# An antibody Fv against methyltransferase type 11

Target sequence: MTIALDLGCGANPRNHYKADSFMALDQFPVLEIVSDWYLQADLVWEPIPLGDNSVDYVTAFDFIEHIPRVVYVDKQAKYPFIDLMNEIWRVLVPGGFFYSSTPAFPHAAAFQDPTHVNIITPDTWGEYFDDKKRWASVYGFKGAFHIQSMGYLNQHLQCEMRKVSV

Starting heavy (HC) and light (LC) variable domains, each numbered sequentially: VH: QVQLVESGGVVVQPGGSLRLSCAASGFTVDYSWSHWVRQAPGKGLEWVSLINDDSDQIHYSDSVKGRFTISRDNSKNSLYLQMNSLRTEDTALYYCAKASRKKENREQSVAWGQGTLVTVSS VL: QSVLTQPPSASGTPGQRVTISCSGSSANGRIYNVNWYQHLPGTAPKLLIYSNKYRPSGVPDRFSGSKSGTSASLAISGLQSEDEADYYCAAKVGFSGAVFGGGTKLTVL

This is the structural model for those sequences.
Amino acid sequence: MTIALDLGCGANPRNHYKADSFMALDQFPVLEIVSDWYLQADLVWEPIPLGDNSVDYVTAFDFIEHIPRVVYVDKQAKYPFIDLMNEIWRVLVPGGFFYSSTPAFPHAAAFQDPTHVNIITPDTWGEYFDDKKRWASVYGFKGAFHIQSMGYLNQHLQCEMRKVSV
Amino acid sequence: QVQLVESGGVVVQPGGSLRLSCAASGFTVDYSWSHWVRQAPGKGLEWVSLINDDSDQIHYSDSVKGRFTISRDNSKNSLYLQMNSLRTEDTALYYCAKASRKKENREQSVAWGQGTLVTVSS
Amino acid sequence: QSVLTQPPSASGTPGQRVTISCSGSSANGRIYNVNWYQHLPGTAPKLLIYSNKYRPSGVPDRFSGSKSGTSASLAISGLQSEDEADYYCAAKVGFSGAVFGGGTKLTVL
């Protein structure tokens, strides 16, 4: 029995991996008969409301670009993108997958929407959140991902990463 | 706005089968999730099953899994519950319910039917 | 198995504030996205609160909801005689499917 979590789903959640059990998460409240599939959280400020090692897959479609790299609260820096990546690693089972599809450098799609605050490049995944260089560990990233595949489709960087041990 | 009418509730014997229908009328929405909820006599509400618009998300409660099948026919705006291997504990008033969302303004609404009575007795 | 526990009954007099609790099972008691329903026998359930604390249009602000990690509460302030009904919480408990609580019969004295 496989479990998936789709982040930033809006009104149109996606079960990319066709998992047996599916949940979706966004910041707005969803009016539902009984909320079997929806989780509400603002991932800029809040953790993913799931336990450690609890899902096989995490997906993010048109979501990561909206997560700020830094915000200041009372003159103290918070790093929401790093925090989110820690949470994604935490909630995945060992060997689980994170898949993202993000408008990314060098395409205009990465920059033109005035709500895009996180510019993604291939090296964002390949050198910062990876299992070899792990440069994000300098800034508080506590996980590691092995890059399974990465490439562009329709001005979006597709990246599949596997949770590995630090 | 959306009105839901259930039908098909009758008296059946244990081990029998029955199909419930739920007809929806009202304006078209962009997204909806349809549910069956039941209430046994003298008991509380029990969630039974759900299905989304594309029928690619289908969930069941443990009490009915493997015996009941939820389905829909979008051309008839209809929701169905195929109930097989019926047990006396399946005796209940069965409601259909729908949660609806519009894409462009995030407008949300819920609708419930009045229920259809299923009696499983030997 | 996923269970939501509510007190079987509650009571109050007009004008008072009443709270109804809802808690998850001891095995995995985390609850998510709590709804509250008012139910009068012979009618369809009426949604009062969704996503822990939000009111649908047309529900008076004297109904309010709150949640912690394993429990939730419906508060009814300014109690009125028409509030006499059955009240259900509904939520996801852990990774199990959605469940309703057992219901609370509210009597207005």
């Amino acid at each position: 029995m496989t479990i998936a979590l789709d982040l930033g789903c809006g009104a149109n959640p996606r079960n990319h991996y066709k998992a047996d059990s599916f949940m979706a998460l966004d910041q707005f409240p969803v009016l539902e008969i009984v909320s079997d599939w929806y989780l509400q959280a603002d991932l800029v400020w809040e953790p993913i409301p799931l336990g450690d090692n609890s899902v096989d897959y995490v997906t993010a479609f048109d979501f990561i670009e909206h997560i700020p790299r830094v915000v200041y609260v009372d003159k103290q820096a918070k790093y929401p993108f790093i925090d989110l990546m820690n949470e994604i690693w935490r909630v995945l089972v060992p060997g689980g997958f994170f898949y993202s599809s993000t408008p990314a450098f060098p395409h205009a799609a990465a920059f033109q929407d005035p709500t895009h605050v996180n510019i993604i490049t291939p090296d964002t995944w390949g050198e910062y959140f990876d299992d070899k260089k792990r440069w994000a560990s300098v800034y508080g990233f506590k996980g590691a991902f092995h890059i399974q595949s990465m490439g562009y489709l329709n001005q979006h960087l597709q990246c599949e990463m596997r949770k590995v041990s630090v | 706005q959306v009105q839901l009418v259930e039908s098909g509730g009758v008296v059946v014997q244990p081990g029998g089968s029955l199909r419930l229908s739920c007809a929806a009328s009202g304006f078209t929405v962009d997204y909806s999730w349809s549910h069956w909820v039941r209430q046994a006599p003298g008991k509380g509400l029990e969630w039974v099953s759900l299905i989304n618009d594309d029928s690619d998300q289908i969930h069941y409660s443990d009490s009915v899994k493997g015996r009941f099948t939820i389905s829909r026919d979008n051309s008839k705006n209809s929701l169905y519950l195929q109930m097989n291997s019926l047990r006396t504990e399946d005796t209940a008033l069965y409601y259909c319910a729908k949660a609806s969302r519009k894409k462009e303004n995030r407008e949300q609404s819920v609708a419930w039917g009045q229920g259809t009575l299923v009696t499983v007795s030997s | 198995q996923s269970v939501l526990t509510q007190p079987p009954s509650a009571s109050g007099t007009p004008g008072q504030r009443v709270t109804i609790s809802c808690s998850g099972s001891s095995a995995n008691g985390r609850i998510y996205n709590v709804n509250w329903y008012q139910h009068l026998p012979g009618t369809a359930p009426k949604l009062l609160i969704y996503s822990n604390k939000y009111r649908p249009s047309g529900v008076p602000d004297r109904f309010s909801g709150s949640k912690s990690g394993t429990s939730a509460s419906l508060a009814i302030s300014g109690l009125q005689s028409e509030d006499e009904a059955d009240y259900y919480c509904a939520a996801k408990v852990g990774f199990s499917g959605a469940v309703f609580g057992g219901g609370t019969k509210l009597t207005v004295l």

All structures and binding effects here were computed, and only experiments could confirm them.

## Leucine in place of LC Tyr32, aspartate in place of LC Asn35

LC Tyr32 had packed against target Leu39, and LC Asn35 had hydrogen-bonded to the backbone of target Glu32 and Ile33. This trial was predicted to bind far worse than the starting baseline, with no reliable pose. Aspartate lacks asparagine's side-chain hydrogen-bond donor, which may have mattered.

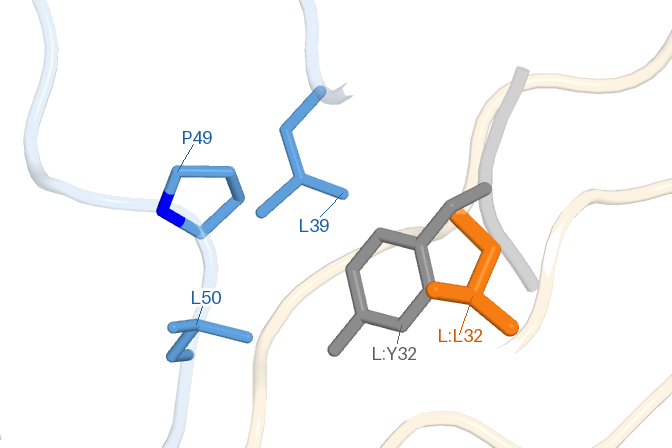
Leucine (orange) in place of LC Tyr32 (gray), overlaid on the baseline pose with target Leu39, Pro49 and Leu50 (blue). Here and below, any dashes link polar atoms that lie close in one sampled model; the text counts only contacts that most of the models share.

## Leucine in place of HC Arg101, phenylalanine in place of LC Tyr50, lysine in place of LC Tyr54

HC Arg101 had touched target Val30 and Trp37, bonded to the Leu31 backbone and formed a salt bridge with Glu32. Both tyrosines had contacted target Pro29, with LC Tyr50 also covering Val30 and Leu31. Predicted affinity decreased sharply, and the placement became uncertain. Losing arginine's reach and hydrogen bonding was one plausible cause.

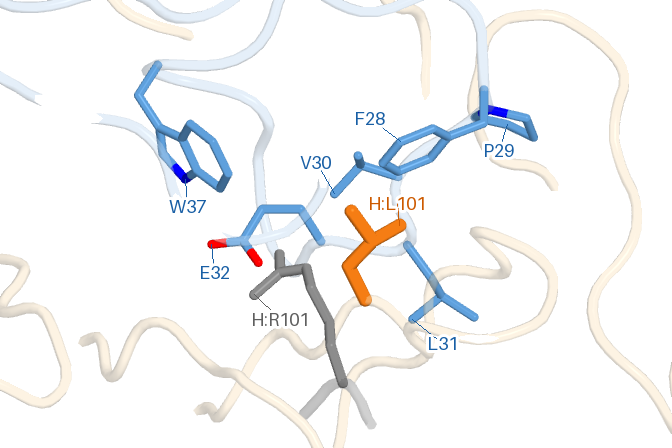
Leucine in place of HC Arg101, overlaid on the baseline pose near target Val30, Leu31, Glu32 and Trp37.

## Valine in place of HC Gln57, glutamate in place of HC His59, isoleucine in place of HC Ala99

The original residues had contacted target Phe22, Asp36 and Glu32, respectively, with HC His59 forming a hydrogen bond. The result was a large predicted loss, without a dependable pose. Glutamate may have repelled target Asp36, or isoleucine crowded Glu32.

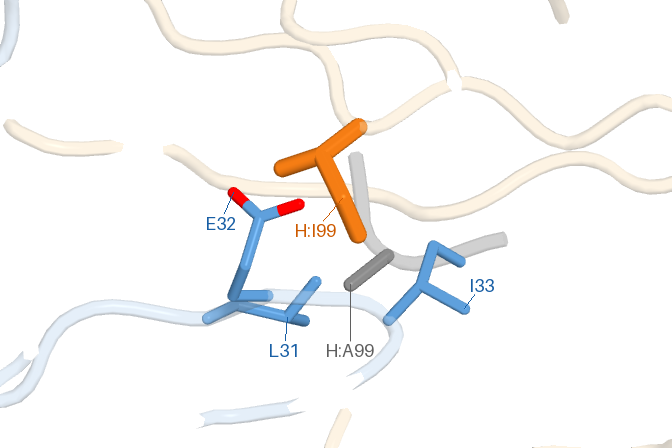
Isoleucine in place of HC Ala99, with target Leu31, Glu32 and Ile33.

## Tyrosine in place of HC His35, phenylalanine in place of both LC Tyr32 and LC Lys92

HC His35 had hydrogen-bonded to target Glu32 and touched Ile33. LC Tyr32 had met target Leu39, while LC Lys92 had touched target Met23 and bonded to the Asp36 backbone. The variant was a much poorer predicted binder and could not be placed reliably. Bulky rings may have fitted poorly beside these acidic residues.

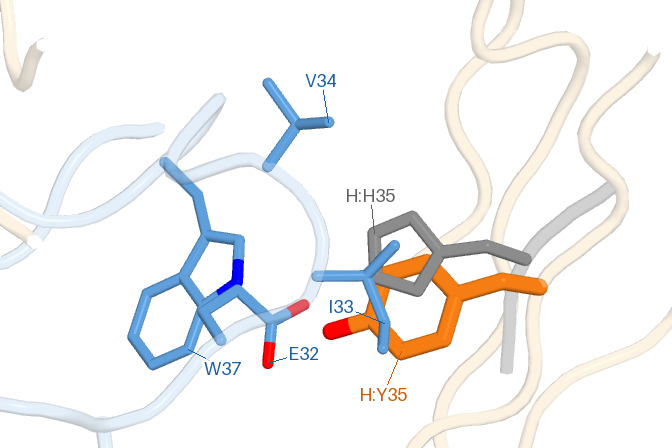
Tyrosine in place of HC His35, overlaid on the baseline pose near target Glu32, Ile33 and Val34.

## Arginine in place of LC Ser51, glycine in place of LC Val99

LC Ser51 had touched target Pro29 and bonded to the Val30 backbone, while LC Val99 had grazed target Val34. The pair underperformed in silico. Arginine kept the Pro29 contact but bonded to target Ser35 and Tyr38 instead, and glycine made no lasting contact. The pose shifted and HC His35 lost its bond to target Glu32, perhaps to accommodate the long arginine.

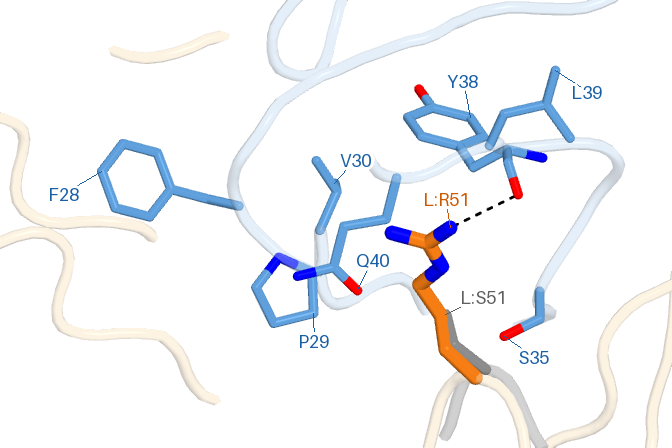
Arginine in place of LC Ser51, with the old binder overlaid on the new pose near target Pro29, Val30, Ser35 and Tyr38.

## Tyrosine in place of HC Lys98, isoleucine in place of HC Ala99

HC Lys98 had brushed target Ile33, and HC Ala99 had rested against target Glu32. A large predicted loss followed, leaving no trustworthy pose. Isoleucine's second appearance in such a result suggested limited room at HC position 99.

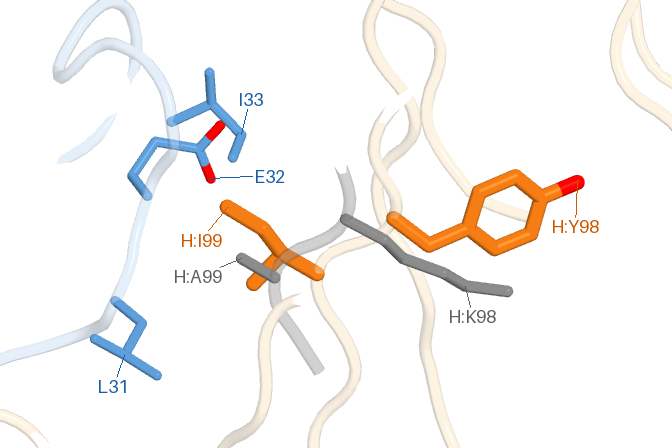
Tyrosine and isoleucine in place of HC Lys98 and Ala99, with target Leu31, Glu32 and Ile33.

## Lysine in place of HC Trp33, tryptophan in place of HC Ala99

HC Trp33 had packed against target Trp37, and HC Ala99 against target Glu32. This combination was predicted to bind far worse, and no clear pose emerged. It removed an aromatic contact while adding bulk at a probably tight site.

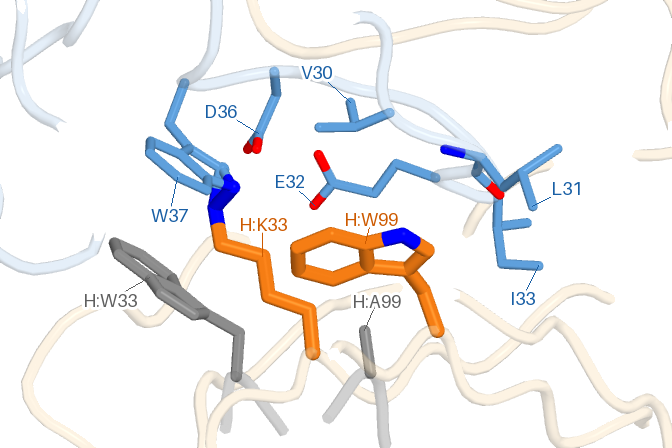
Lysine and tryptophan in place of HC Trp33 and Ala99, with target Glu32 and Trp37.

## Lysine in place of HC His35, phenylalanine in place of HC Ser109

HC His35 had engaged target Glu32 and Ile33, whereas HC Ser109 had only skimmed target Leu31. Predicted affinity decreased steeply, with the pose unresolved. Histidine's shape may have mattered more than a positive charge facing the glutamate, though phenylalanine could also have been responsible.

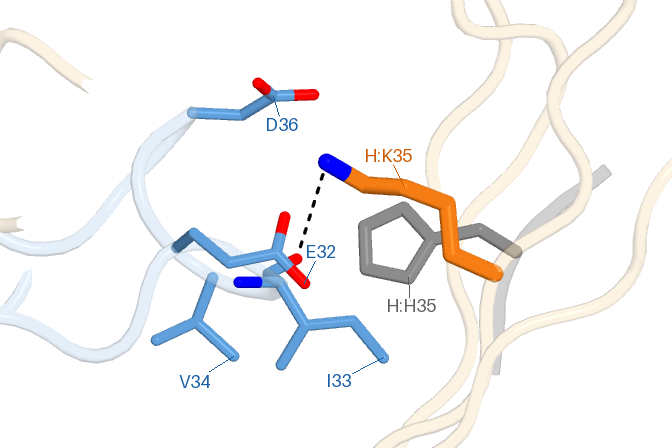
Lysine in place of HC His35, with target Glu32, Ile33 and Val34.

## Asparagine in place of HC Leu50, glutamine in place of LC Tyr50

HC Leu50 had lain against target Asp36, and LC Tyr50 across target Pro29, Val30 and Leu31. These swaps badly underperformed in silico, yielding no credible pose. A polar amide was probably a weak cover for that hydrophobic stretch.

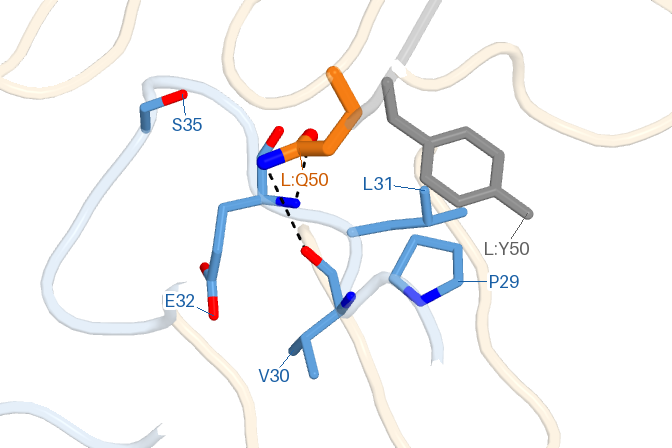
Glutamine in place of LC Tyr50, with target Pro29, Val30 and Leu31.

## Leucine in place of LC Arg30, methionine in place of LC Tyr50

LC Arg30 had made no persistent contact, while LC Tyr50 had spanned target Pro29 to Leu31. This was a far poorer predicted binder. Leucine stayed clear of the target, methionine kept Pro29 and Leu31 but missed Val30, and the HC Arg101 salt bridge disappeared. Tyrosine may have fitted this surface especially well.

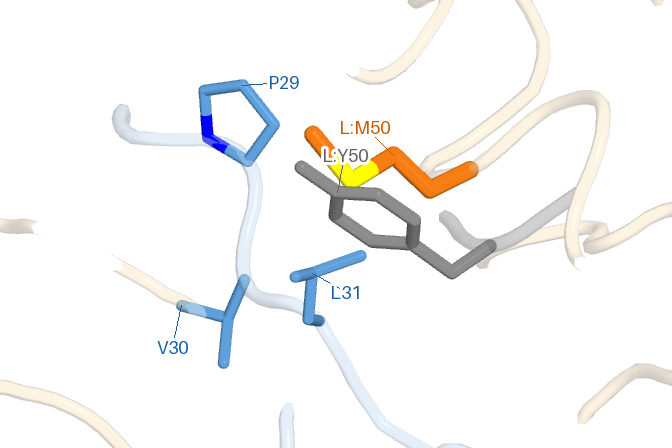
Methionine in place of LC Tyr50, with target Pro29, Val30 and Leu31.

## Leucine in place of HC Tyr31, phenylalanine in place of HC Leu50

HC Tyr31 had touched target Ala11 and Asn12, and HC Leu50 had met target Asp36. Predicted affinity was essentially unchanged, so the baseline stayed. The new leucine made no stable contact, while phenylalanine packed against target Trp37. That packing may have offset losses elsewhere, including the HC Arg101 salt bridge.

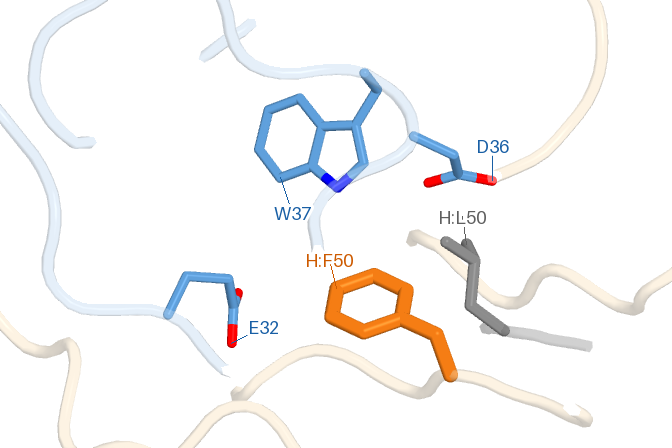
Phenylalanine in place of HC Leu50, with target Glu32, Asp36 and Trp37.

## Valine in place of HC Tyr31, threonine in place of LC Ser51, leucine in place of LC Phe95

HC Tyr31 had contacted target Ala11 and Asn12; LC Ser51, target Pro29 and the Val30 backbone; and LC Phe95, target Met23, Leu50 and Ser54. The trial brought a predicted gain and became the baseline. Threonine kept serine's contacts and added target Gln40, plausibly through its extra methyl group. Valine only grazed target Ala11 and leucine retained just Met23, so the contacts did not fully explain the gain.

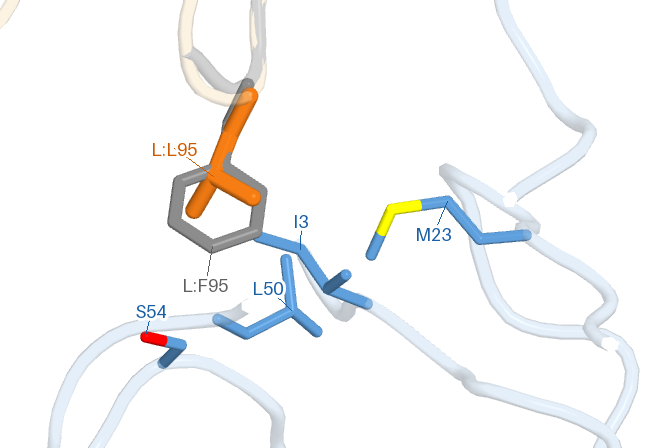
Leucine in place of LC Phe95, with target Met23, Leu50 and Ser54.

## Valine in place of HC Ala99, methionine in place of LC Lys92, arginine in place of LC Ala98

HC Ala99 had touched target Glu32; LC Lys92, target Met23 and Asp36; and LC Ala98, target Val34 and Asp36. Against the new baseline, predicted affinity decreased greatly, and no pose was dependable. Enlarging either alanine may have caused crowding, and methionine removed a positive charge near target Asp36.

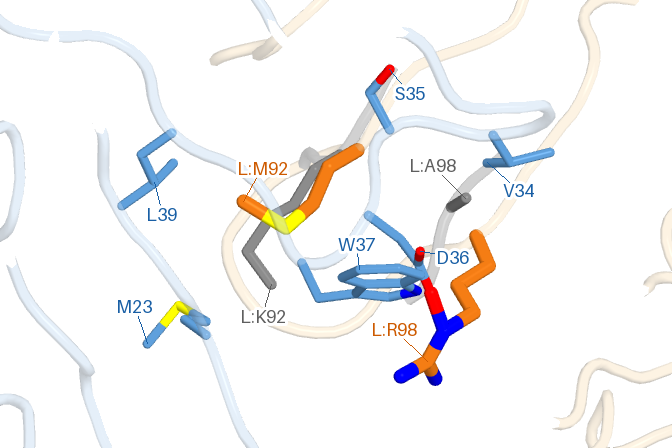
Methionine and arginine in place of LC Lys92 and Ala98, with target Met23, Val34 and Asp36.

## Arginine in place of HC Val31, isoleucine in place of LC Thr51

HC Val31 had grazed target Ala11. LC Thr51 had touched target Pro29 and Gln40 and bonded to the Val30 backbone. The variant was predicted to bind much worse, with its placement in doubt. Isoleucine lacks the hydroxyl shared by serine and threonine, which probably supplied that bond.

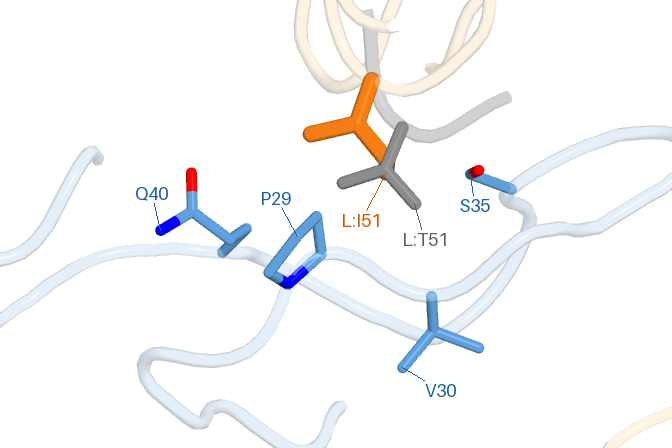
Isoleucine in place of LC Thr51, with target Pro29, Val30 and Gln40.

## Leucine in place of LC Arg30, methionine in place of LC Ala91

LC Arg30 had lightly touched target Pro49 in this baseline, and LC Ala91 had brushed target Val34. The outcome was a large predicted loss with no settled pose. Such marginal contacts did not explain it.

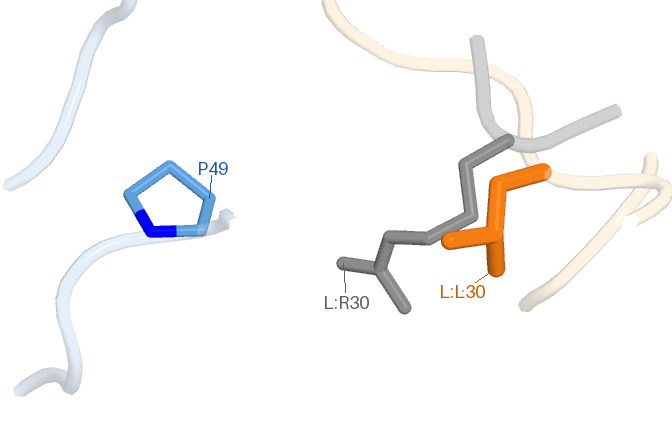
Leucine in place of LC Arg30, overlaid on the baseline pose near target Pro49.

## Histidine in place of HC Gln57, glycine in place of LC Ala98

HC Gln57 had packed against target Phe22, and LC Ala98 against target Val34 and Asp36. The pair outperformed the baseline in silico and replaced it. Histidine kept Phe22 and added a hydrogen bond to target Asp36, while glycine only skimmed target Val34 to Asp36. LC Asn33 also gained a bond to target Ser35. The added bonds, extra room or both may have helped.

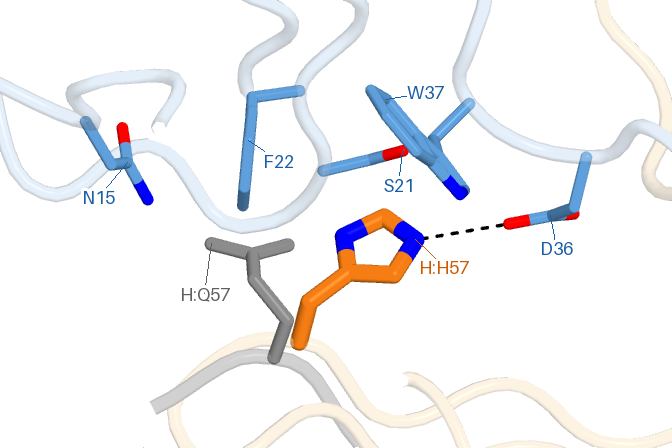
Histidine in place of HC Gln57, with target Phe22, Asp36 and Trp37.

## Glycine in place of LC Lys92, glutamate in place of LC Gly98

LC Lys92 had contacted target Met23 and bonded to the backbone of Ser35 and Asp36, while LC Gly98 had lightly touched target Val34 to Asp36. The swaps produced a far poorer predicted binder. The new glycine merely brushed target Ser35, and glutamate packed against Val34 with its charge close to Asp36. HC His57 lost its bond to that aspartate. Repulsion and the missing lysine probably both contributed.

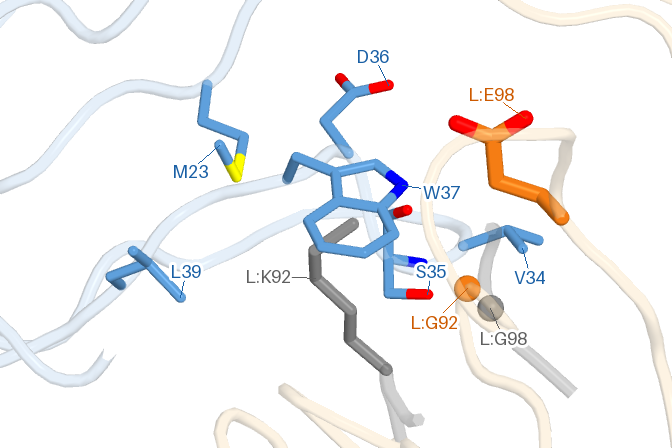
Glycine and glutamate in place of LC Lys92 and Gly98, with target Met23, Val34, Ser35 and Asp36.

## The final design and the target's preferences

The best design was a better predicted binder than the start and had a confidently modelled interface. It carried HC Val31 and His57 with LC Thr51, Leu95 and Gly98.

Final sequences: VH: QVQLVESGGVVVQPGGSLRLSCAASGFTVDVSWSHWVRQAPGKGLEWVSLINDDSDHIHYSDSVKGRFTISRDNSKNSLYLQMNSLRTEDTALYYCAKASRKKENREQSVAWGQGTLVTVSS VL: QSVLTQPPSASGTPGQRVTISCSGSSANGRIYNVNWYQHLPGTAPKLLIYTNKYRPSGVPDRFSGSKSGTSASLAISGLQSEDEADYYCAAKVGLSGGVFGGGTKLTVL

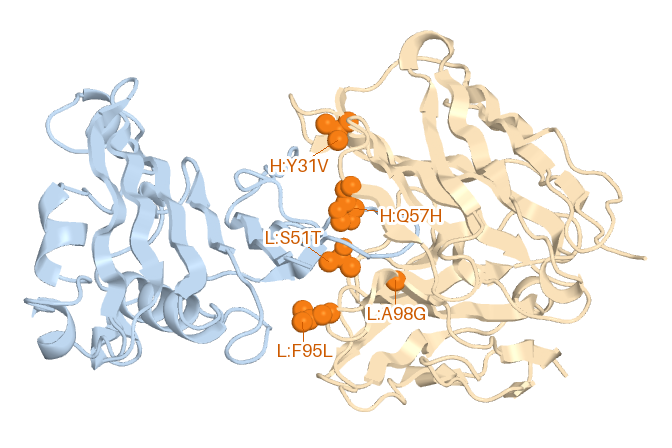
The final complex, with the target pale blue, the binder pale orange and the changed side chains as orange spheres.

Every trial combined swaps, so preferences at single positions remained inferences. The interface centered on the target loop from Pro29 to Trp37. The predictions favored aromatic cover from LC Tyr50 over target Pro29 to Leu31 and from HC Trp33 against target Trp37, with HC Trp47, HC Trp112 and LC Phe100 around target Ile33 and Val34. They favored hydrogen bonds to the loop's backbone from HC Arg101 and Gln108 and from LC Asn35, Tyr37, Thr51 and Lys92. Histidines suited the target's acids, with HC His35 at Glu32 and HC His57 and His59 at Asp36.

The predictions also favored small side chains at HC position 99 and LC position 98, and a small hydroxyl-bearing one at LC position 51, while tolerating smaller hydrophobic residues at HC position 31 and LC position 95. They argued against acidic groups near target Asp36, added bulk against the loop, and removing its hydrogen-bond partners.